The target was the HTH-type transcriptional repressor NicR from Actinomycetes.

Target sequence: MVNVGLARLGMVNSDQHLGHGPPPPDTPGALRFQRTTSWLLAGAGKLVLQRWTGMLAGLELTSSQYKLLLTLDETGPLGQQRLAELVGIDPRNAVPIIETSVEQGLLIRQVDPADRRRRVLELAPTGRRFAKKLRSLSADIEEELLGPLDPADRVTLQRTLRALLDAADPHP

Starting minibinder sequence: SREEVERAIDSLARDLRRLARRAERAIERGESAEAQADIYFDLNALLMQVVELHETQPGKRLDEISPGVFAAMDALERAMREQ

The two are predicted to dock like this:
């Protein structure tokens, strides 16, 4: 799920061993590389990925299917290209992922009521049930990981992470 | 291609077995926190590759790999804290 953003931030490489400035003087037991923001982000990312992969494995869904379901739940019916764009699915993989989701009964294709020459994708009833369950489980994971933080720190964390991801976006 | 994906998954499974054994030995031998961190970093790179493939591939084989990666990383974290 969230792994696409982490890979684009370059969090999977040897640079995580290098210190990025003087360590905080009062951090007992931590080595200099362990105190870098990069190392901390890698550790926090692991905690998120551990919970998300467990959730998806329990539901037998890929992370792309998770994104498709939640997007359609929010937006309503969409054409295939627009859906792939919104969720950021690699274009090479969008067709087979969507076809698999239709075959599994999660999505259905219908005629666009506004333009009968077009087809749209929407959630099948099973897909709507999965989307609701995924939203609930995702909220639980969010609270488990971020609940210990003060509300102001949660807001600041989200804002600063957004800035990092926006700066790293390969589609400016 | 499908064959390239299966070879990639096979390679990830082999890397996990190798790194998990390396982690276990490093912990048993009481290797330095720096040496254990190197193994942890390699496991993190492996995790990113597993997660990237999981975006599009049916998850059975990959879902069997990631718990082993997390377990090895958790063991190293504990060992490094206890030093």
């Amino acid at each position: 799920m969230v792994n696409v953003g982490l890979a684009r931030l370059g969090m999977v490489n040897s640079d995580q061993h290098l210190g990025h400035g003087p360590p905080p003087p009062d951090t007992p037991g931590a080595l200099r590389f362990q105190r870098t923001t990069s190392w901390l982000l890698a550790g926090a990312g692991k905690l998120v990925l551990q919970r998300w992969t467990g959730m998806l494995a329990g539901l037998e869904l890929t992370s792309s299917q998770y994104k498709l379901l939640l997007t359609l739940d929010e937006t309503g019916p969409l054409g295939q290209q627009r859906l792939a764009e919104l969720v950021g699915i690699d274009p090479r993989n969008a067709v087979p992922i969507i076809e698999t989701s239709v075959e599994q009964g999660l999505l259905i294709r219908q005629v666009d009521p506004a333009d009968r020459r077009r087809r749209v994708l929407e959630l099948a009833p099973t897909g709507r049930r999965f989307a609701k369950k995924l939203r609930s489980l995702s909220a639980d994971i969010e609270e488990e990981l971020l609940g210990p933080l003060d509300p102001a720190d949660r807001v600041t964390l989200q804002r600063t992470l957004r800035a990092l991801l926006d700066a790293a976006d390969p589609h400016p | 291609s499908r064959e390239e994906v299966e070879r990639a998954i096979d390679s990830l499974a082999r890397d996990l077995r190798r790194l998990a054994r390396r982690a276990e030995r490093a912990i048993e031998r009481g290797e330095s926190a720096e040496a254990q961190a190197d193994i942890y970093f390699d496991l993190n790179a492996l995790l990113m590759q597993v997660v990237e493939l999981h975006e599009t591939q049916p998850g059975k084989r990959l879902d069997e790999i990631s718990p082993g990666v997390f377990a090895a990383m958790d063991a190293l974290e504990r060992a490094m804290r206890e030093q």

All structures and outcomes described here were computed, and none was measured in an experiment.

## Mutant 1: F70V

Binder Phe70, in helix 3, rested against target Lys46, Leu49 and Gln50. Replacing it with valine was predicted to destabilize the complex severely. The mutant could not be placed reliably, but valine was probably too short to cover the same patch. Only improvements were carried forward, so the starting design remained the parent sequence.

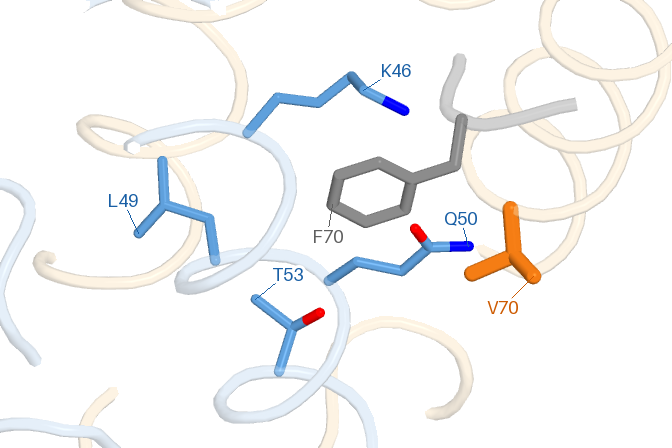
F70V overlaid on the parent pose, with the old side chain gray, the new one orange, and target Lys46, Leu49, Gln50 and Thr53 blue. In every panel, a dashed line is a polar contact in that particular model; the description keeps to bonds found in a majority of the models.

## Mutant 2: M73A

One turn along helix 3, binder Met73 also lay against target Lys46. With alanine there, predicted affinity decreased sharply. No dependable binding geometry emerged; the edit may have uncovered the hydrocarbon stem of the lysine.

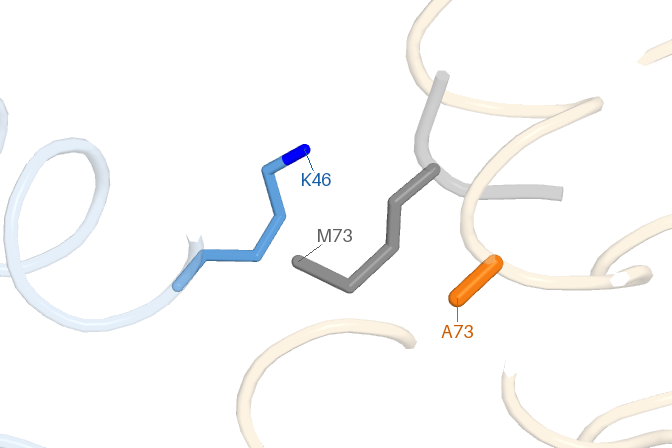
M73A overlaid on the parent pose beside target Lys46.

## Mutant 3: E34V

Binder Glu34, in helix 2, contacted target Phe33. Valine was predicted to be tolerated, without benefit, and was not kept. The binder shifted, and valine only grazed target Leu6 and Phe33, suggesting that the glutamate was dispensable.

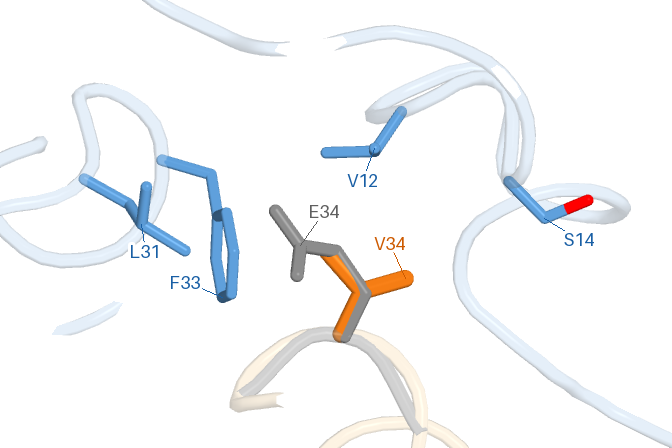
E34V, with the parent overlaid on the new pose, near target Val12, Ser14, Leu31 and Phe33.

## Mutant 4: F70Y

This edit added a hydroxyl to binder Phe70, whose ring met target Lys46, Leu49 and Gln50. It was computed to be unfavorable, though less so than valine. The mutant's placement was uncertain. Keeping the ring probably helped, while the hydroxyl may have lacked room or a hydrogen-bond partner.

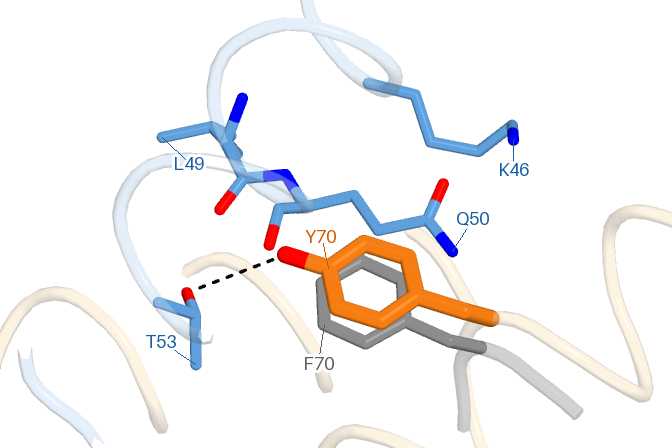
F70Y beside target Lys46, Leu49, Gln50 and Thr53.

## Mutant 5: D63S

Binder Asp63, in helix 3, sat against target Ala57. Serine was strongly disfavored by the calculation, which found no trustworthy arrangement of the two proteins. That modest contact did not explain so large a penalty.

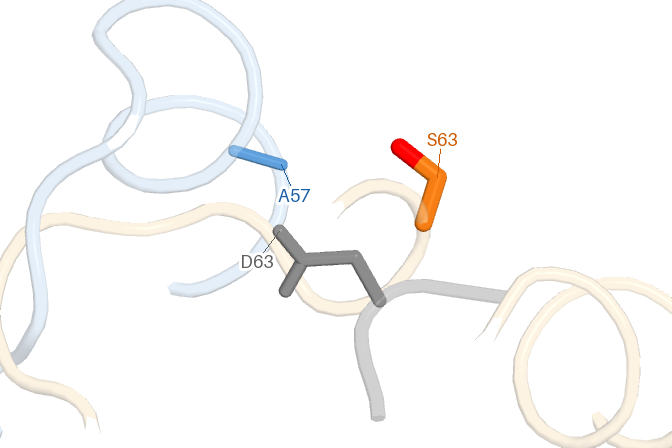
D63S overlaid on the parent pose beside target Ala57.

## Mutant 6: L47Y

Binder Leu47, in helix 2, made a hydrophobic contact with target Leu49. Tyrosine was predicted to be highly damaging. Its contacts could not be assigned reliably, but a bulky, rigid ring may have fitted poorly in a space suited to leucine.

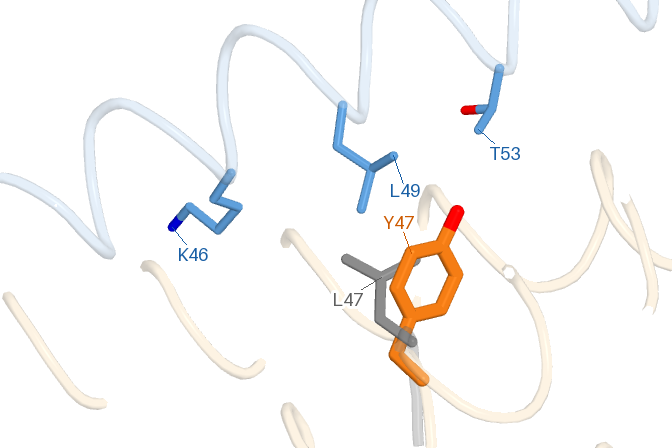
L47Y beside target Lys46, Leu49 and Thr53.

## Mutant 7: H54G

Binder His54, in helix 2, leaned on target Leu56 and Thr62. When glycine replaced it, predicted affinity increased, and H54G entered the parent sequence.

Gly54 only brushed target Thr62 and Ser63, but the binder repositioned, bringing its Ala33 and Met80 onto target Phe33. Removing the side chain plausibly let the helices settle better elsewhere. A residue that touches the target can still be in the way.

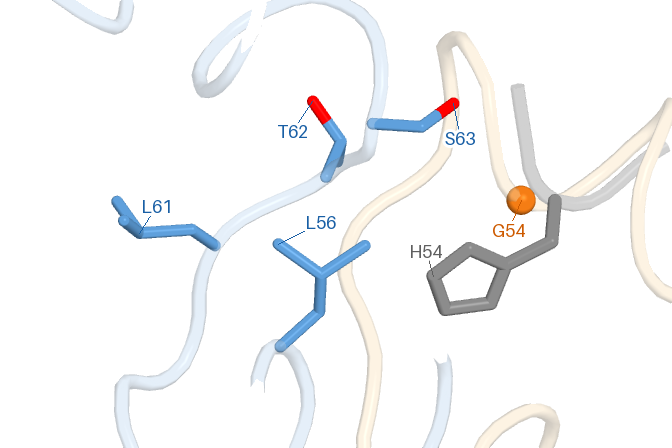
H54G near target Leu56, Leu61, Thr62 and Ser63.

## Mutant 8: R81P

Binder Arg81, near the end of helix 3, made glancing contact with target Pro28, Gly29 and Gln34. Proline was predicted to destabilize the complex. The binder moved, and this position retained only a faint contact with Gln34. Losing arginine's reach or its preference for helices could have been responsible, since proline is short and cannot donate a backbone hydrogen bond.

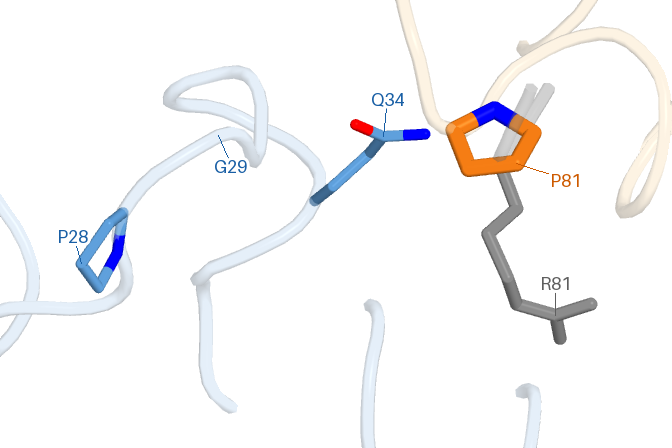
R81P near target Pro28, Gly29 and Gln34.

## Mutant 9: L46I and E77D

Binder Leu46, in helix 2, had no consistent target contact, while binder Glu77, in helix 3, formed a salt bridge with target Lys46. Changing them to isoleucine and aspartate was computed to be unfavorable.

Asp77 lost the bridge and merely skimmed target Gln34 and Trp39. In the shifted complex, binder Gly54 gained a backbone hydrogen bond with target Ser63, and binder Lys60 a salt bridge with target Glu60. However, binder Ala33, Ala37 and Glu55 lost their respective contacts with target Phe33, Trp39 and Thr62. Aspartate was probably too short for the bridge, although its effect could not be separated from that of L46I.

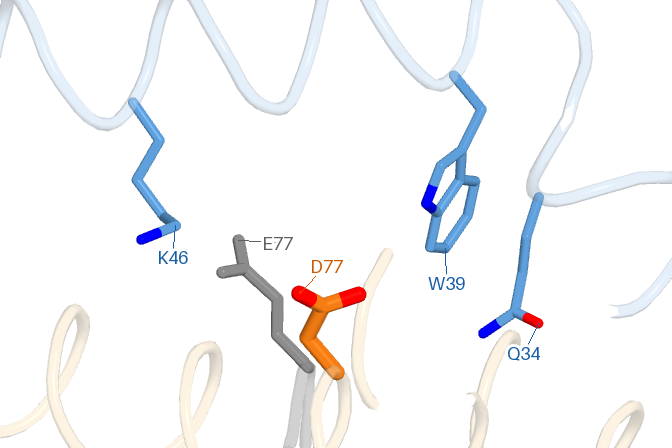
E77D near target Gln34, Trp39 and Lys46.

## Mutant 10: F41Y

Binder Phe41, in helix 2, lay against target Trp39. Tyrosine left predicted affinity essentially unchanged and was not adopted. It maintained the Trp39 contact, so the hydroxyl apparently added little to what the ring supplied.

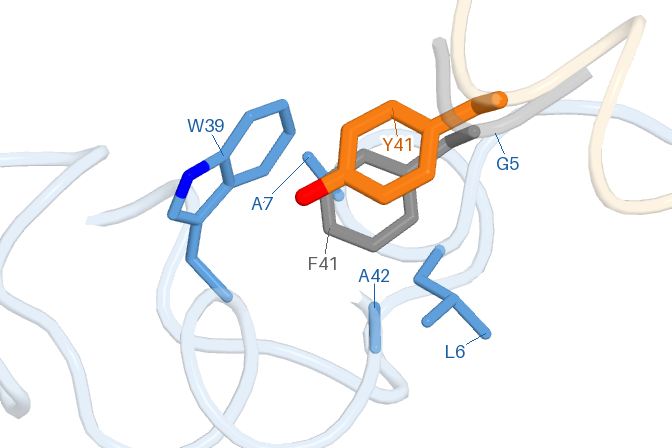
F41Y near target Leu6, Trp39 and Ala42.

## Mutant 11: E55D and T56L

At the end of helix 2, binder Glu55 made backbone-mediated hydrogen bonds with target Thr62 and Ser64, and binder Thr56 touched target Ile97. Substituting aspartate and leucine was disfavored by the calculation.

The binder shifted. Its Asp55 hydrogen-bonded with target Ser63 and Ser64 and formed a salt bridge with Lys67, while its Leu56 met target Asn93. These plausible contacts did not explain the decline, and neither edit could be blamed alone.

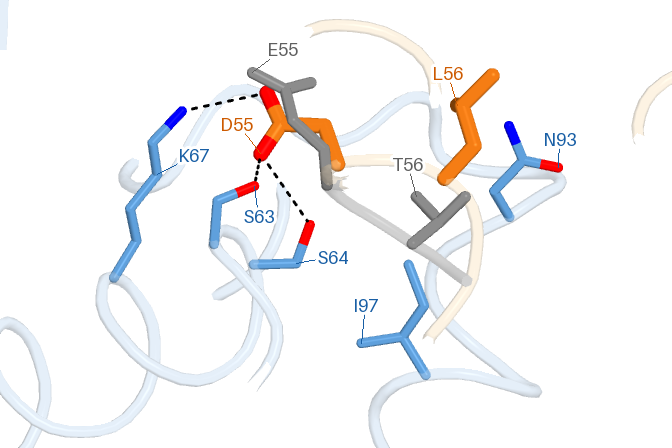
E55D and T56L near target Ser63, Ser64, Lys67, Asn93 and Ile97.

## Mutant 12: A33F

Binder Ala33, in helix 2, touched the target's Phe33. Enlarging the alanine to phenylalanine was predicted to be damaging. The new ring reached target Leu31, Phe33 and Gln34, but the binder was displaced: its Ala37 lost target Trp39, and its Met80 lost target Phe33 and Trp39. The local gain seemed to cost better packing nearby.

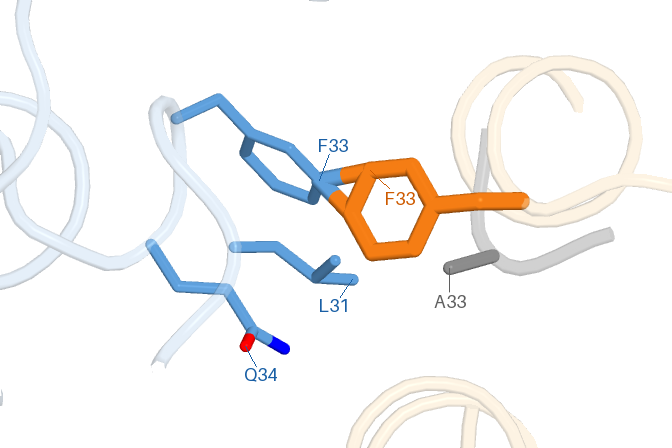
Binder edit A33F beside target Leu31, Phe33 and Gln34.

## Mutant 13: Q49V and R81N

Binder Gln49, in helix 2, lacked a stable target contact, and binder Arg81 grazed target Pro28, Gly29 and Gln34. With valine and asparagine in their places, predicted affinity decreased.

Asn81 still brushed Gly29 and Gln34, but a shift separated binder Ala33 and Met80 from target Phe33, and binder Ala37 from target Trp39. Both replacements generally suit helices less well than the originals, which may have mattered, but their individual effects were unresolved.

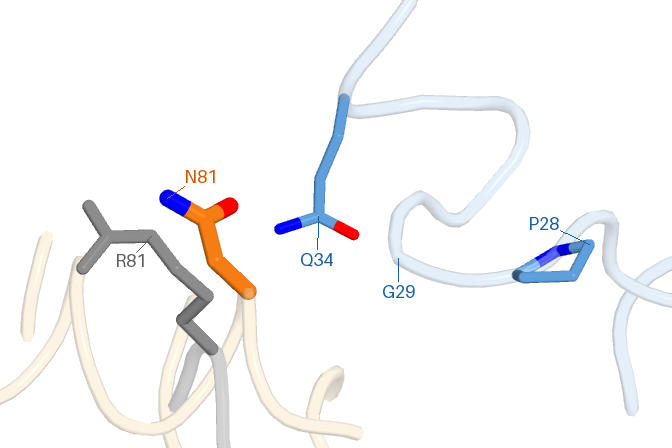
R81N near target Pro28, Gly29 and Gln34.

## Mutant 14: N44Y and P58V

Binder Asn44, in helix 2, scarcely reached target Ala42, and binder Pro58, in the following loop, rested on target Thr62. Introducing tyrosine and valine was predicted to stabilize the complex greatly, and both edits joined the parent sequence.

Tyr44 packed against target Ala42 and Lys46 and hydrogen-bonded to their backbone, while Val58 contacted target Leu61 and Thr62. Binder Phe41 also reached target Leu6, and binder Gly54 formed a backbone-to-backbone hydrogen bond with target Ser63. Tyrosine probably filled a gap, and replacing proline may have relaxed the loop, but the credit belonged to the pair.

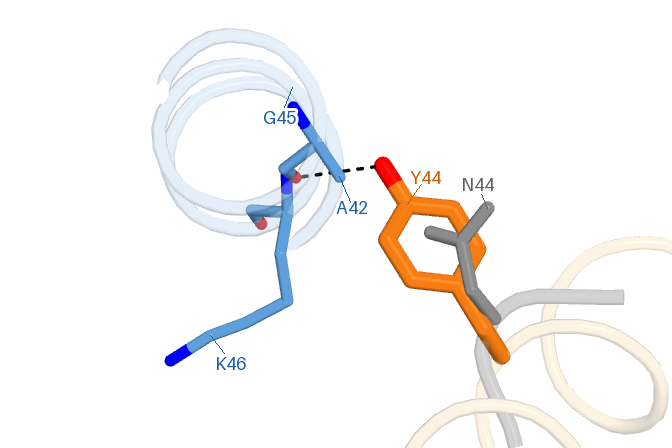
N44Y beside target Ala42, Gly45 and Lys46.

## Mutant 15: V58R

Binder Val58 lay along target Leu61 and Thr62. Arginine was predicted to be tolerated but no better, so valine stayed. Arg58 contacted target Glu60 and Leu61 and hydrogen-bonded to the Leu61 backbone. This loop position appeared to accept quite different chemistries.

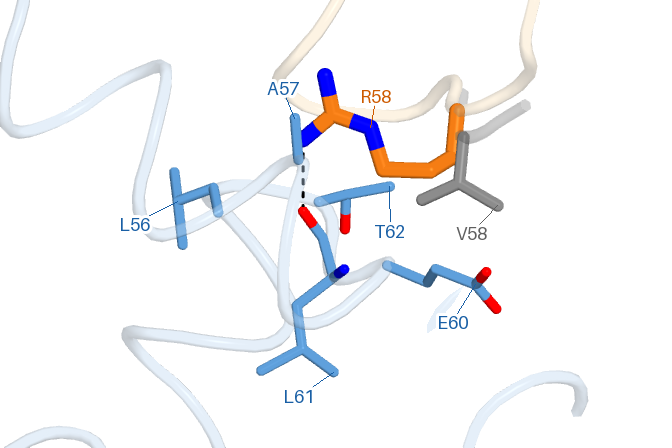
V58R near target Glu60, Leu61 and Thr62.

## Mutant 16: Y40H

Binder Tyr40, in helix 2, leaned against target Trp39. Histidine was computed to be very unfavorable. It still touched Trp39, but the binder moved, parting its Phe41 from target Leu6 and its Tyr44 from packing against target Lys46. The larger ring may have held the helix where those neighbors fitted best.

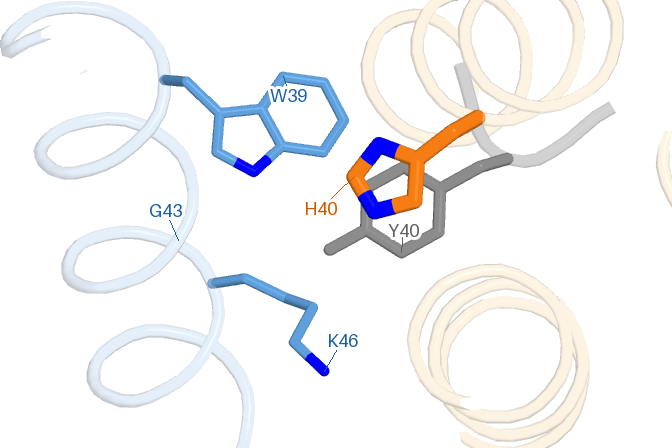
Y40H near target Trp39, Gly43 and Lys46.

## Mutant 17: P67Q

Binder Pro67, in helix 3, had no persistent contact with the target. Glutamine was predicted to be advantageous and became part of the parent sequence. It made no lasting contact either, so the interface offered no explanation. Removing a proline may have steadied the helix carrying binder Phe70 and Met73.

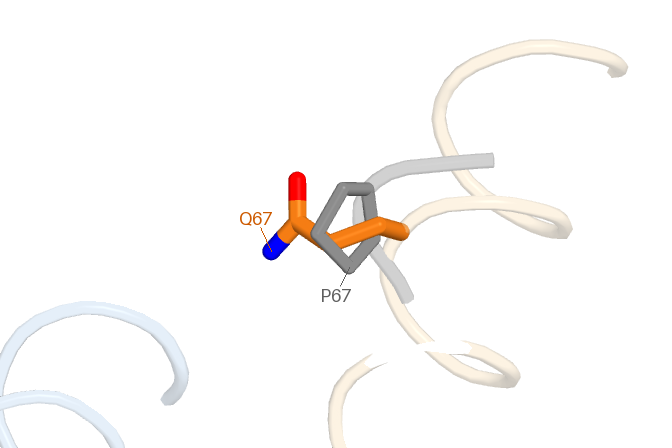
P67Q, with no target residue close enough to be drawn.

## Mutant 18: L47F

Binder Leu47 still rested on target Leu49. Phenylalanine was disfavored by the calculation and was discarded. It contacted target Leu49 and Thr53, but binder Phe70 lost its own contact with Leu49. As with tyrosine earlier, an aromatic ring probably crowded this site.

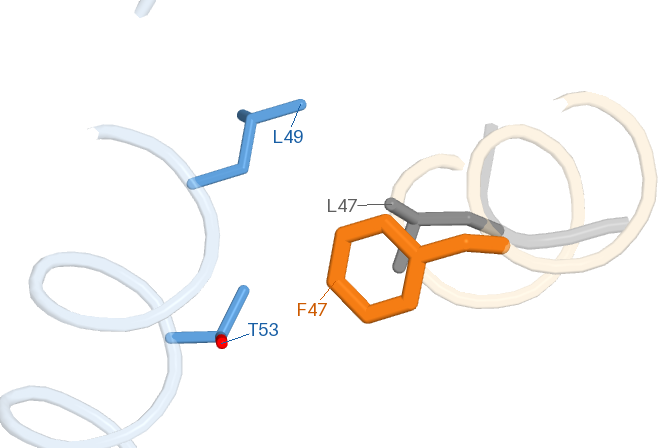
L47F beside target Leu49 and Thr53.

## What the predictions favored

The best design combined H54G, N44Y, P58V and P67Q. Its predicted affinity was far above that of the starting design, and its interface was modelled with confidence.

Final sequence: SREEVERAIDSLARDLRRLARRAERAIERGESAEAQADIYFDLYALLMQVVELGETQVGKRLDEISQGVFAAMDALERAMREQ

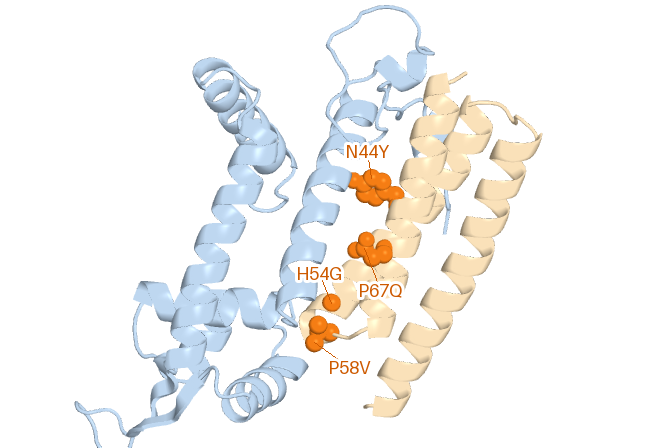
The final complex, with the target pale blue, the binder pale orange, and side chains that differ from the start as orange spheres.

The predictions favored a binder that surrounded target Lys46 and Leu49. Binder Tyr44, Phe70 and Met73 packed around the lysine, Asp74 and Glu77 paired with its charge, and Leu47 shared the target leucine with Phe70. Smaller side chains at binder positions 70 or 73, a hydroxyl on Phe70 and aromatic rings at 47 were all disfavored.

Near target Phe33 and Trp39, the calculation preferred a small residue at binder position 33 and tyrosine over histidine at 40, and accepted phenylalanine or tyrosine at 41. Along target Glu60 to Ser64, it favored glycine at binder position 54, with backbone hydrogen bonds from 54 and 55, and accepted valine or arginine at 58. It also favored keeping binder Asp63 and avoiding proline at helical positions 67 and 81. Overall, the predictions argued against adding bulk that won a local contact at the expense of neighboring packing.